# Reshaping a nanobody against a bacterial nucleotidyltransferase

The target is a nucleotidyltransferase from an Omnitrophica bacterium, possibly just one domain of the protein.

Target sequence: MVKKAEEVDSLIKSFAEELKKEIPVQKIYLFGSYATGNPEPGSDIDLIVVSSFFAKGRHISHMQYLFRKASKISTLIEPIPATPSEVKNPDKRVFIGQIIKTAKSYNFALK

The site spans helices, strands and loops, mixing hydrophobic side chains with charged ones. Our binder is a nanobody, with three variable loops (CDR1, CDR2 and CDR3) on a framework.

Starting sequence: EVQLVESGGGVVQPGGSLRLSCVASRIDLSLYYIAWYRQTPGNQRDWLATISPSGKAFYADSVKGRFTVSRDNAKNTVYLQMNSLRPEDTALYYCRDEYSDYWGQGTLVTVSS

The two are predicted to dock like this:
Amino acid sequence: MVKKAEEVDSLIKSFAEELKKEIPVQKIYLFGSYATGNPEPGSDIDLIVVSSFFAKGRHISHMQYLFRKASKISTLIEPIPATPSEVKNPDKRVFIGQIIKTAKSYNFALK
Amino acid sequence: EVQLVESGGGVVQPGGSLRLSCVASRIDLSLYYIAWYRQTPGNQRDWLATISPSGKAFYADSVKGRFTVSRDNAKNTVYLQMNSLRPEDTALYYCRDEYSDYWGQGTLVTVSS
């Protein structure tokens, strides 16, 4: 069924707390149908996870890492890794740069 | 490194249609964000469309309504259906895993009268 906004916010916060056990989390962006306010039953919770941890290593490993952590919280979460530089100066020629323009941000940079 | 192979390009008149294919042999494409890009001479590659692991599609404004990205998990193939083609759609088309540094040879689409 479609999740309510409060439930989505709670899942995002739980996911961020799980990640913070191991990596810095500067920000999470929500995009897709839950960000635009038109989710349907079964809609994913589409997230961009911003961490300096993703500046090194292979992107496929970062994807696999994020999906493992997301599965502990909810199978609806579909996370994408991003670096702080990729979101600070978004490149509109690439996917992340286009979708970030309408994404909803959650700031987790307290430490 | 993941290798993705593009095919299905060709010559078509304005208003025509083509379907491009993107296949892989070493990965399950349903686990990845797979995107289509295109490049015209003298320009950088531009993002067109992305399909998520769950099958949700995202489109650049320039192709929304004309192009459709889809995936056939049984064939491990991602498609780009291109309709209402225009001369400005002439380009070399690439598919890629959004988080790979790999770029294949691409497949050429020419739209001319």

Every structure and binding outcome here comes from a computer prediction, not a measurement. Residues are numbered sequentially along each chain, without an antibody numbering scheme.

At the outset, the nanobody's Tyr33 and Tyr99 rest on the target's Met63 and Ile80, while its Trp47 and Phe58 meet the target's Phe95. Two CDR2 serines hydrogen-bond to the target's Glu78.

Substitutions are always in the nanobody. Each variant is built from and compared with the parent sequence, the best design up to that point.

## 1. Position 56

Would aspartate in place of Lys56 tighten or loosen the modelled grip on the target?

Result: Neither, likely, so the parent stays. This CDR2 lysine hydrogen-bonds to the target's Ser33. Aspartate gives that up and sits near a like charge, the target's Asp46. Nearby hydrogen bonds rearrange, which may offset the cost.

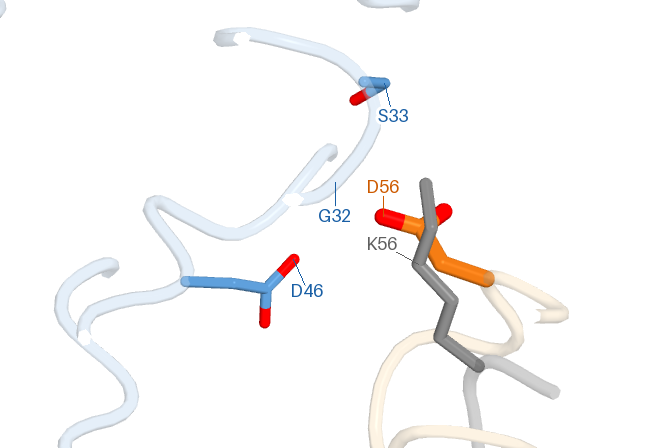
Aspartate in place of Lys56 near the target's Ser33 and Asp46, with the old side chain gray, the new one orange and target residues blue. Here and below, any dashes link polar atoms that lie close in one sampled model; the text counts only contacts that most of the models share.

## 2. Positions 33, 52 and 53

What is the expected affinity change with isoleucine in place of Tyr33, threonine in place of Ser52 and asparagine in place of Pro53?

Result: None to speak of, and the parent stays. All three positions lose their contacts with the target's Glu78, but Ile33 still packs against its Met63 and Ile80. A new salt bridge from Lys56 to the target's Asp44 may compensate.

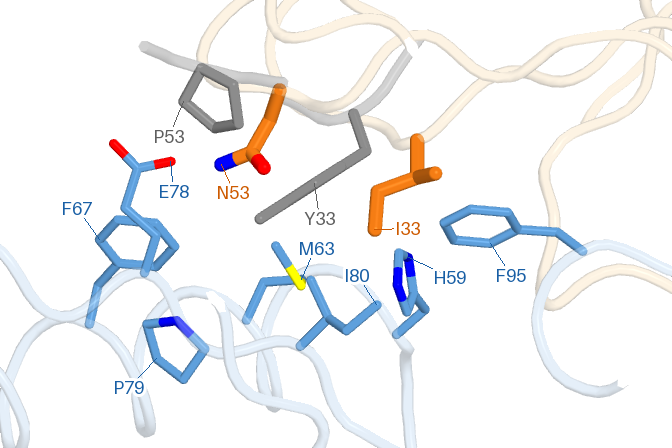
Isoleucine at 33 and asparagine at 53, with the target's Met63, Phe67, Glu78 and Ile80.

## 3. Position 58

Does methionine in place of Phe58 compromise predicted recognition of the target?

Result: Yes, and the variant is dropped. Both side chains touch the target's Phe31 and Phe95 from CDR2, so the contacts alone don't explain the loss. A rigid ring may fit those aromatics better than a flexible chain.

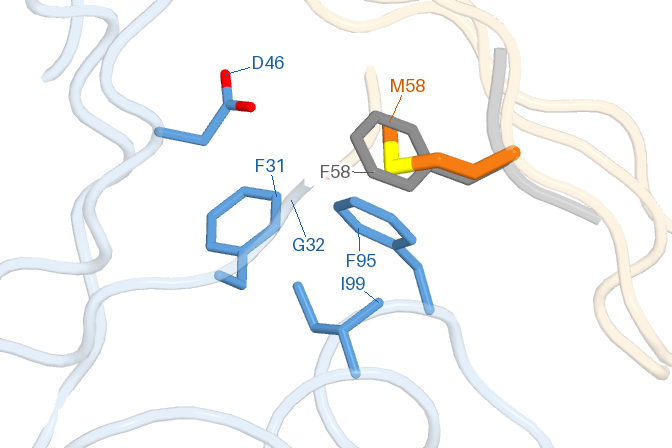
Methionine in place of Phe58, with the target's Phe31 and Phe95.

## 4. Position 58

Would isoleucine in place of Phe58 tighten or loosen the predicted grip?

Result: Loosen it greatly, so Phe58 stays. No reliable binding pose emerges. Isoleucine is hydrophobic but short and branched, which suggests that the target's Phe31 and Phe95 need the right shape as well as a greasy partner.

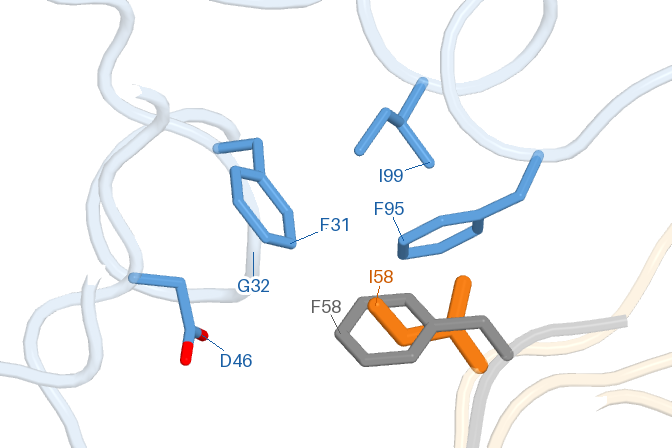
Isoleucine in place of Phe58, with the target's Phe31 and Phe95.

## 5. Positions 32, 33 and 54

What is the expected affinity change with lysine in place of Tyr32, serine in place of Tyr33 and alanine in place of Ser54?

Result: A large decrease, and the variant is discarded. Its placement is uncertain. It removes two CDR1 rings that cover the target's Ile60, Met63 and Ile80, plus a hydroxyl that bonds to its Asp44 and Glu78. Any of these losses could matter.

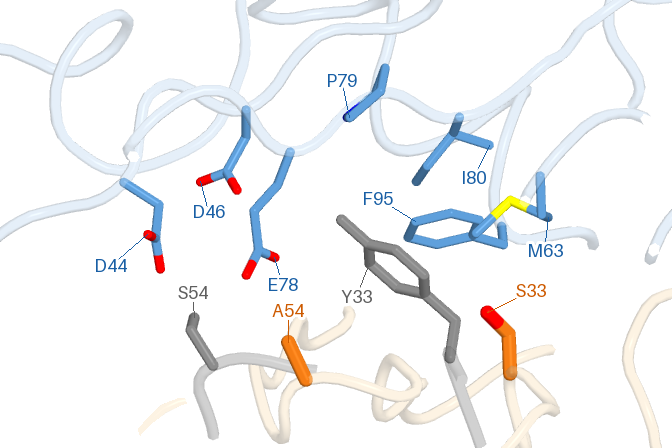
Serine at 33 and alanine at 54, with the target's Asp44, Met63, Glu78 and Ile80.

## 6. Positions 52, 56 and 99

Do tyrosine in place of Ser52, arginine in place of Lys56 and leucine in place of Tyr99 compromise modelled recognition?

Result: Yes, severely, and the parent stands. There is no trustworthy pose to inspect. Tyrosine may crowd the space beside the target's Glu78, or leucine may fail to match the CDR3 ring's coverage of the target's His59, Met63, Ile80 and Pro81.

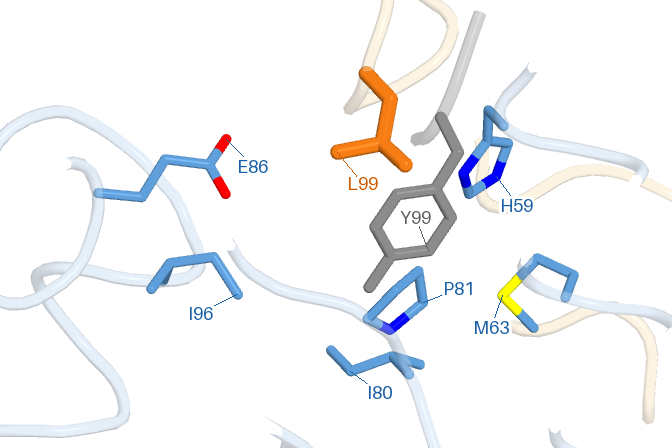
Leucine in place of Tyr99, with the target's His59, Met63, Ile80 and Pro81.

## 7. Position 98

Would phenylalanine in place of Glu98 tighten or loosen the computed grip?

Result: Loosen it, so Glu98 stays. This CDR3 glutamate leans on the target's Phe95, and phenylalanine also reaches the target's Ile80 and Ile96. However, the nanobody's Tyr33 loses its own contact with Phe95, so the new ring may displace useful packing.

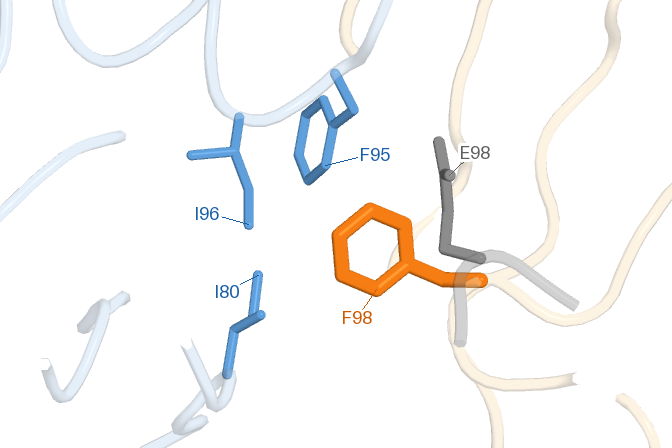
Phenylalanine in place of Glu98, with the target's Ile80, Phe95 and Ile96.

## 8. Positions 33, 53 and 54

What is the expected affinity change with threonine in place of Tyr33, isoleucine in place of Pro53 and aspartate in place of Ser54?

Result: A steep decrease, and nothing carries forward. The complex cannot be modelled with confidence. Threonine offers less packing surface than tyrosine, and Asp54 would face the target's negative Asp44 and Glu78. Both are plausible causes.

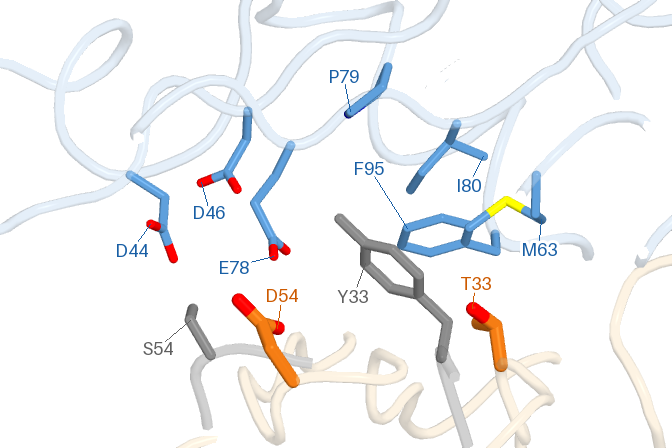
Threonine at 33 and aspartate at 54, with the target's Asp44, Met63, Glu78 and Ile80.

## 9. Positions 33, 50 and 54

Do leucine in place of Tyr33, aspartate in place of Thr50 and asparagine in place of Ser54 compromise predicted recognition?

Result: Yes, badly, so the parent stays. Again no convincing pose appears. Thr50 in CDR2 packs against the target's Phe95, where burying a charge could be costly, though the other two substitutions may share the blame.

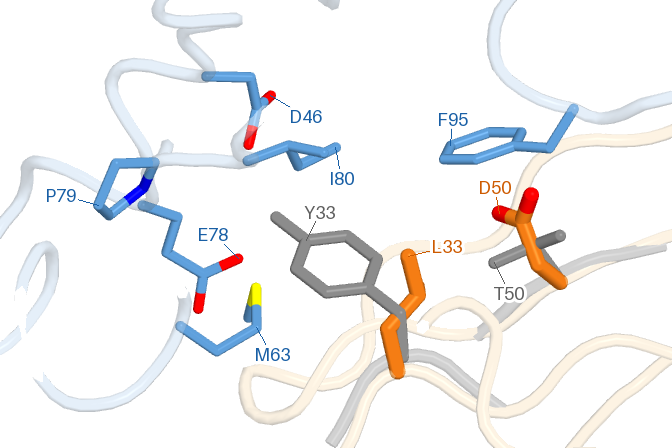
Leucine at 33 and aspartate at 50, laid onto the parent's pose, with the target's Asp46, Ile80 and Phe95.

## 10. Position 32

Would threonine in place of Tyr32 tighten or loosen the modelled grip?

Result: Tighten it, and this variant becomes the parent sequence. The tyrosine rests on the target's Ile60, whereas threonine makes no lasting contact. The benefit seems indirect: the nanobody's Tyr37 and Tyr99 gain hydrogen bonds to the target's backbone at Phe95 and Ile60, respectively. Removing the ring may let the nanobody seat better.

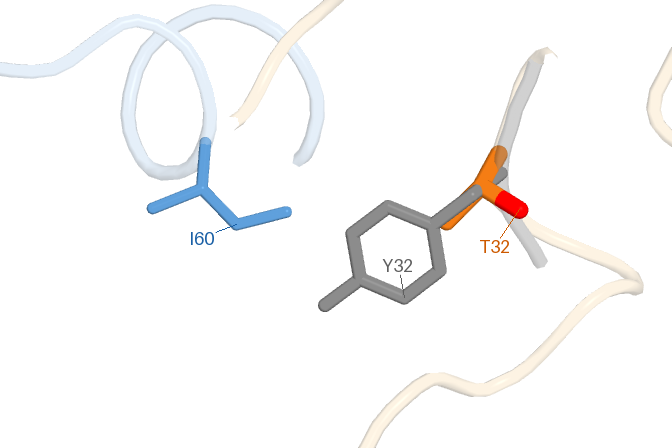
Threonine in place of Tyr32, with the target's Ile60.

## 11. Positions 53, 58 and 100

What is the expected affinity change with valine in place of Pro53, methionine in place of Phe58 and glutamate in place of Ser100?

Result: A large decrease, and the variant is set aside. Val53 adds contact with the target's Met63, and Glu100 bonds to its Ile60 backbone, but Tyr99 loses its own bond there. Met58, already unfavorable alone, probably contributes.

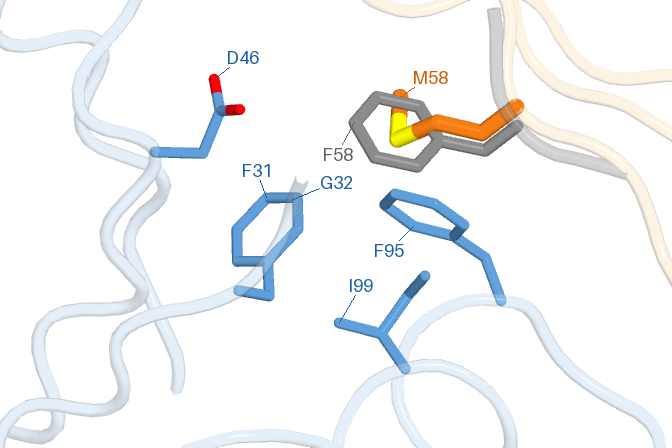
Methionine in place of Phe58, with the target's Phe31, Phe95 and Ile99.

## 12. Positions 53, 56 and 98

Do threonine in place of Pro53, arginine in place of Lys56 and phenylalanine in place of Glu98 compromise computed recognition?

Result: Yes, strongly, so none is kept. Thr53 trades packing against the target's Phe67 for a bond to its Glu78, and Arg56 preserves lysine's current salt bridge to the target's Asp46. Both hydrogen bonds gained with Thr32 vanish. Phe98 is a suspect, given its result alone.

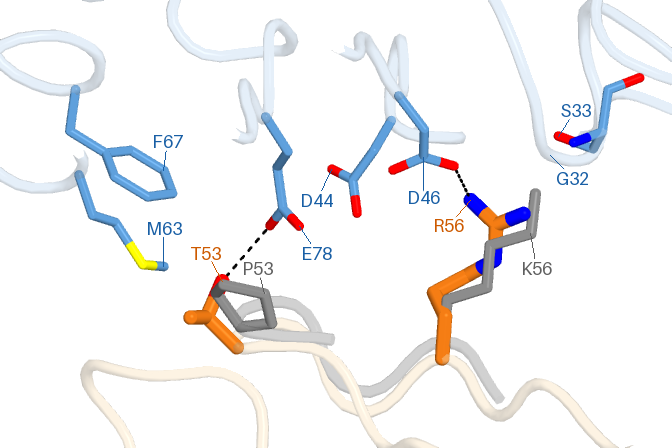
Arginine at 56 and threonine at 53, with the target's Asp46, Phe67 and Glu78.

## 13. Positions 56, 99 and 101

Would arginine in place of Lys56, histidine in place of Tyr99 and serine in place of Asp101 tighten or loosen the predicted grip?

Result: Loosen it, and the parent stays. Arg56 keeps the salt bridge, and position 101 has no stable contact either way. His99 packs much as tyrosine does, but its backbone bond moves from the target's Ile60 to His59. The nanobody's Tyr37 also loses its hydrogen bond, hinting at poorer seating.

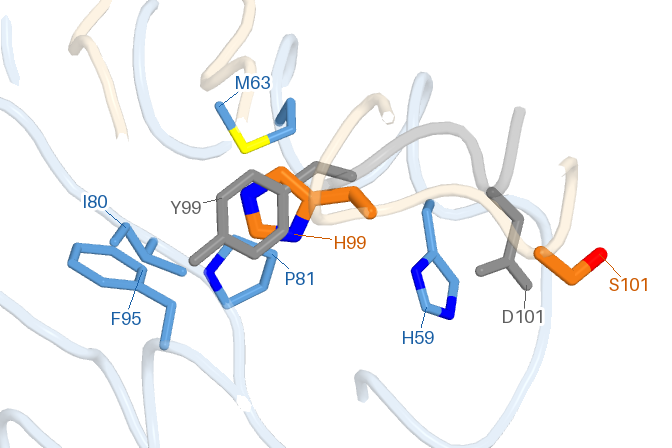
Histidine at 99 and serine at 101, with the target's His59, Met63, Ile80 and Pro81.

## 14. Positions 52, 54 and 100

What is the expected affinity change with leucine in place of Ser52, lysine in place of Ser54 and glycine in place of Ser100?

Result: An increase, and all three enter the parent sequence. Leu52 exchanges a hydrogen bond to the target's Glu78 for packing against that residue, Phe31 and Phe95. Lys54 forms a salt bridge with the target's Asp44, bonds to its Thr75 backbone and lies along its Phe67.

Gly100 only grazes the target, while neighboring Tyr99 shifts toward the target's Arg58. Better hydrophobic filling and charge matching plausibly outweigh the loss of both bonds gained with Thr32, though no substitution can be credited alone.

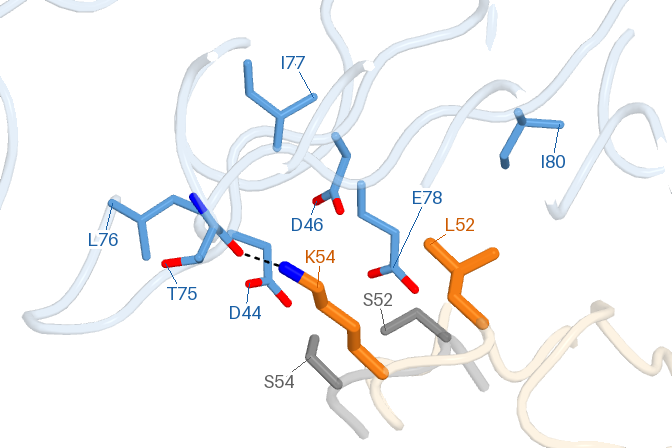
Lysine at 54 and leucine at 52, with the target's Asp44, Thr75, Glu78 and Ile80.

## 15. Positions 31, 52 and 58

Do tyrosine in place of Leu31, asparagine in place of Leu52 and leucine in place of Phe58 compromise modelled recognition?

Result: Yes, so the parent stands. Position 31 makes only glancing contact before and after. Polar Asn52 abandons the target's Phe31 and Phe95, and Leu58 misses the target's Gly32 and Ile99, which the ring now reaches. Thinner packing is the likely cost.

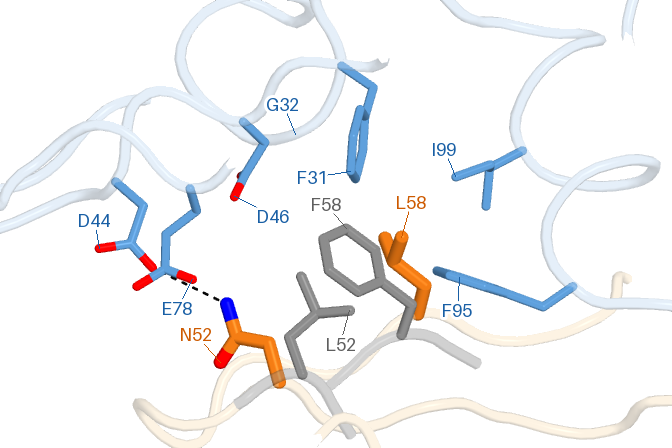
Leucine at 58 and asparagine at 52, with the target's Phe31, Gly32, Phe95 and Ile99.

## 16. Positions 31, 53 and 56

Would methionine in place of Leu31, isoleucine in place of Pro53 and threonine in place of Lys56 tighten or loosen the computed grip?

Result: Tighten it, giving a new parent sequence. In CDR1, Met31 settles against the target's Ile60 and Gln64, which leucine only brushes. Ile53 extends proline's contact with the target's Phe67 to Met63 and, having the backbone NH that proline lacks, can bond to its Glu78. Thr56 swaps the salt bridge to the target's Asp46 for a hydrogen bond to its Asp44. Together they seem to fit the surface more closely.

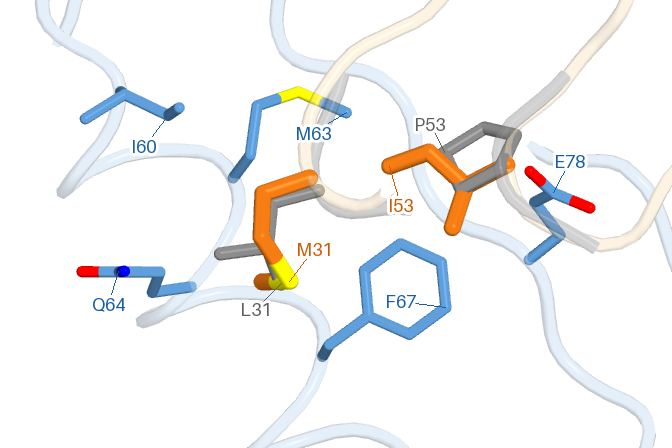
Isoleucine at 53 and methionine at 31, with the target's Ile60, Met63, Gln64, Phe67 and Glu78.

## 17. Position 52

What is the expected affinity change with tyrosine in place of Leu52?

Result: A large decrease, so Leu52 stays. Tyrosine keeps most of leucine's partners but loses the target's Ile80. Meanwhile Met31 leaves the target's Ile60, and Ile53 loses both its packing against the target's Met63 and its backbone bond. The ring appears too bulky, pushing its neighbors out of place.

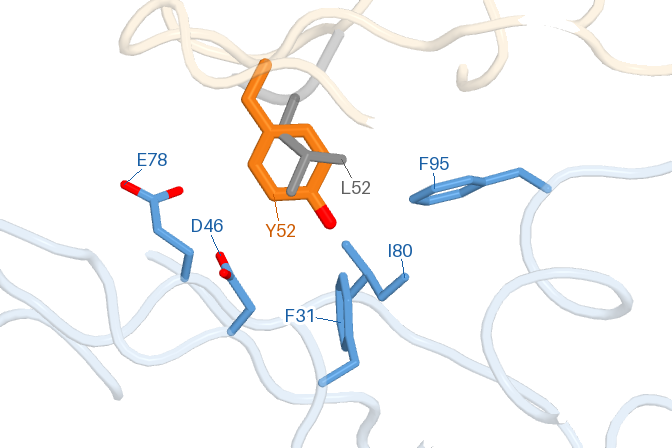
Tyrosine in place of Leu52, with the target's Phe31, Glu78, Ile80 and Phe95.

## 18. Position 58

Does tyrosine in place of Phe58 compromise predicted recognition?

Result: No, recognition is about the same, and the parent is retained. The ring preserves all of phenylalanine's packing, and a new hydrogen bond to the target's Asp46 brings no clear gain. Given the methionine and isoleucine results, an aromatic ring seems to be what matters.

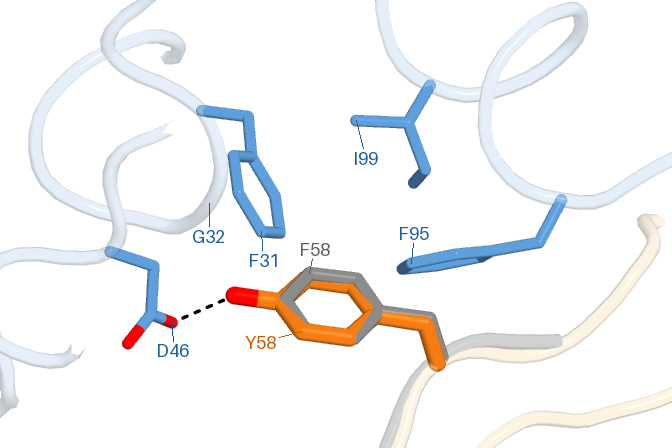
Tyrosine in place of Phe58, with the target's Phe31, Asp46, Phe95 and Ile99.

## 19. Positions 52, 54 and 99

Would tyrosine in place of Leu52, serine in place of Lys54 and phenylalanine in place of Tyr99 tighten or loosen the modelled grip?

Result: Loosen it sharply, and the parent stays. Ser54 gives up the salt bridge to the target's Asp44. Phe99 loses tyrosine's hydrogen bonds to the target's Arg58 and His62 and moves toward its Phe95 and Ile96. Tyr52 is very damaging alone, so the cost of the other two is unclear.

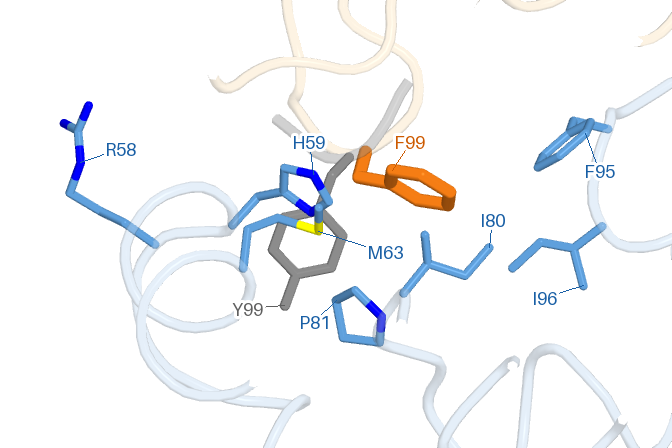
Phenylalanine in place of Tyr99, with the target's Arg58, His59, Phe95 and Ile96.

## The best design

Variant 16 is the best overall, with a confidently modelled interface and far better predicted binding than the start. It carries Met31, Thr32, Leu52, Ile53, Lys54, Thr56 and Gly100.

Final sequence: EVQLVESGGGVVQPGGSLRLSCVASRIDLSMTYIAWYRQTPGNQRDWLATILIKGTAFYADSVKGRFTVSRDNAKNTVYLQMNSLRPEDTALYYCRDEYGDYWGQGTLVTVSS

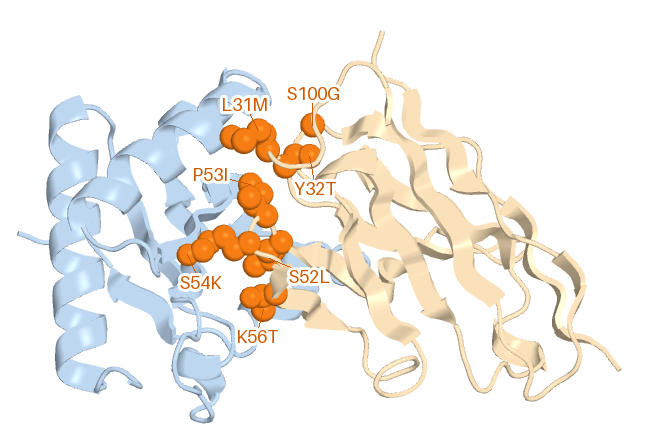
The final complex, with the target pale blue, the nanobody pale orange and side chains that differ from the start as orange spheres.

## What this target wants

The predictions favor close hydrophobic packing around the target's Phe31, Ile80 and Phe95. On the nanobody, that means an aromatic ring at 58 and leucine at 52, supported by Tyr33 and Thr50. Framework residues Tyr37, Gln44 and Trp47, never varied here, hold the target's stretch from Arg93 to Phe95.

Along the target's helix from Ile60 to Phe67, the favored design uses Met31, Ile53 and Tyr99, with a small threonine at 32. The target's acidic Asp44 and Glu78 are met by Lys54, Thr56 and backbone hydrogen bonds. Apart from Thr32, the retained substitutions arrive in groups, so their individual worth is uncertain.

The predictions argue against tyrosine at 52, phenylalanine at 98 and non-aromatic side chains at 58. More tentatively, they discourage aspartate at 50 or 54, small polar residues at 33 and replacing Tyr99. Extra contacts appear to help only when the surrounding residues can keep their fit.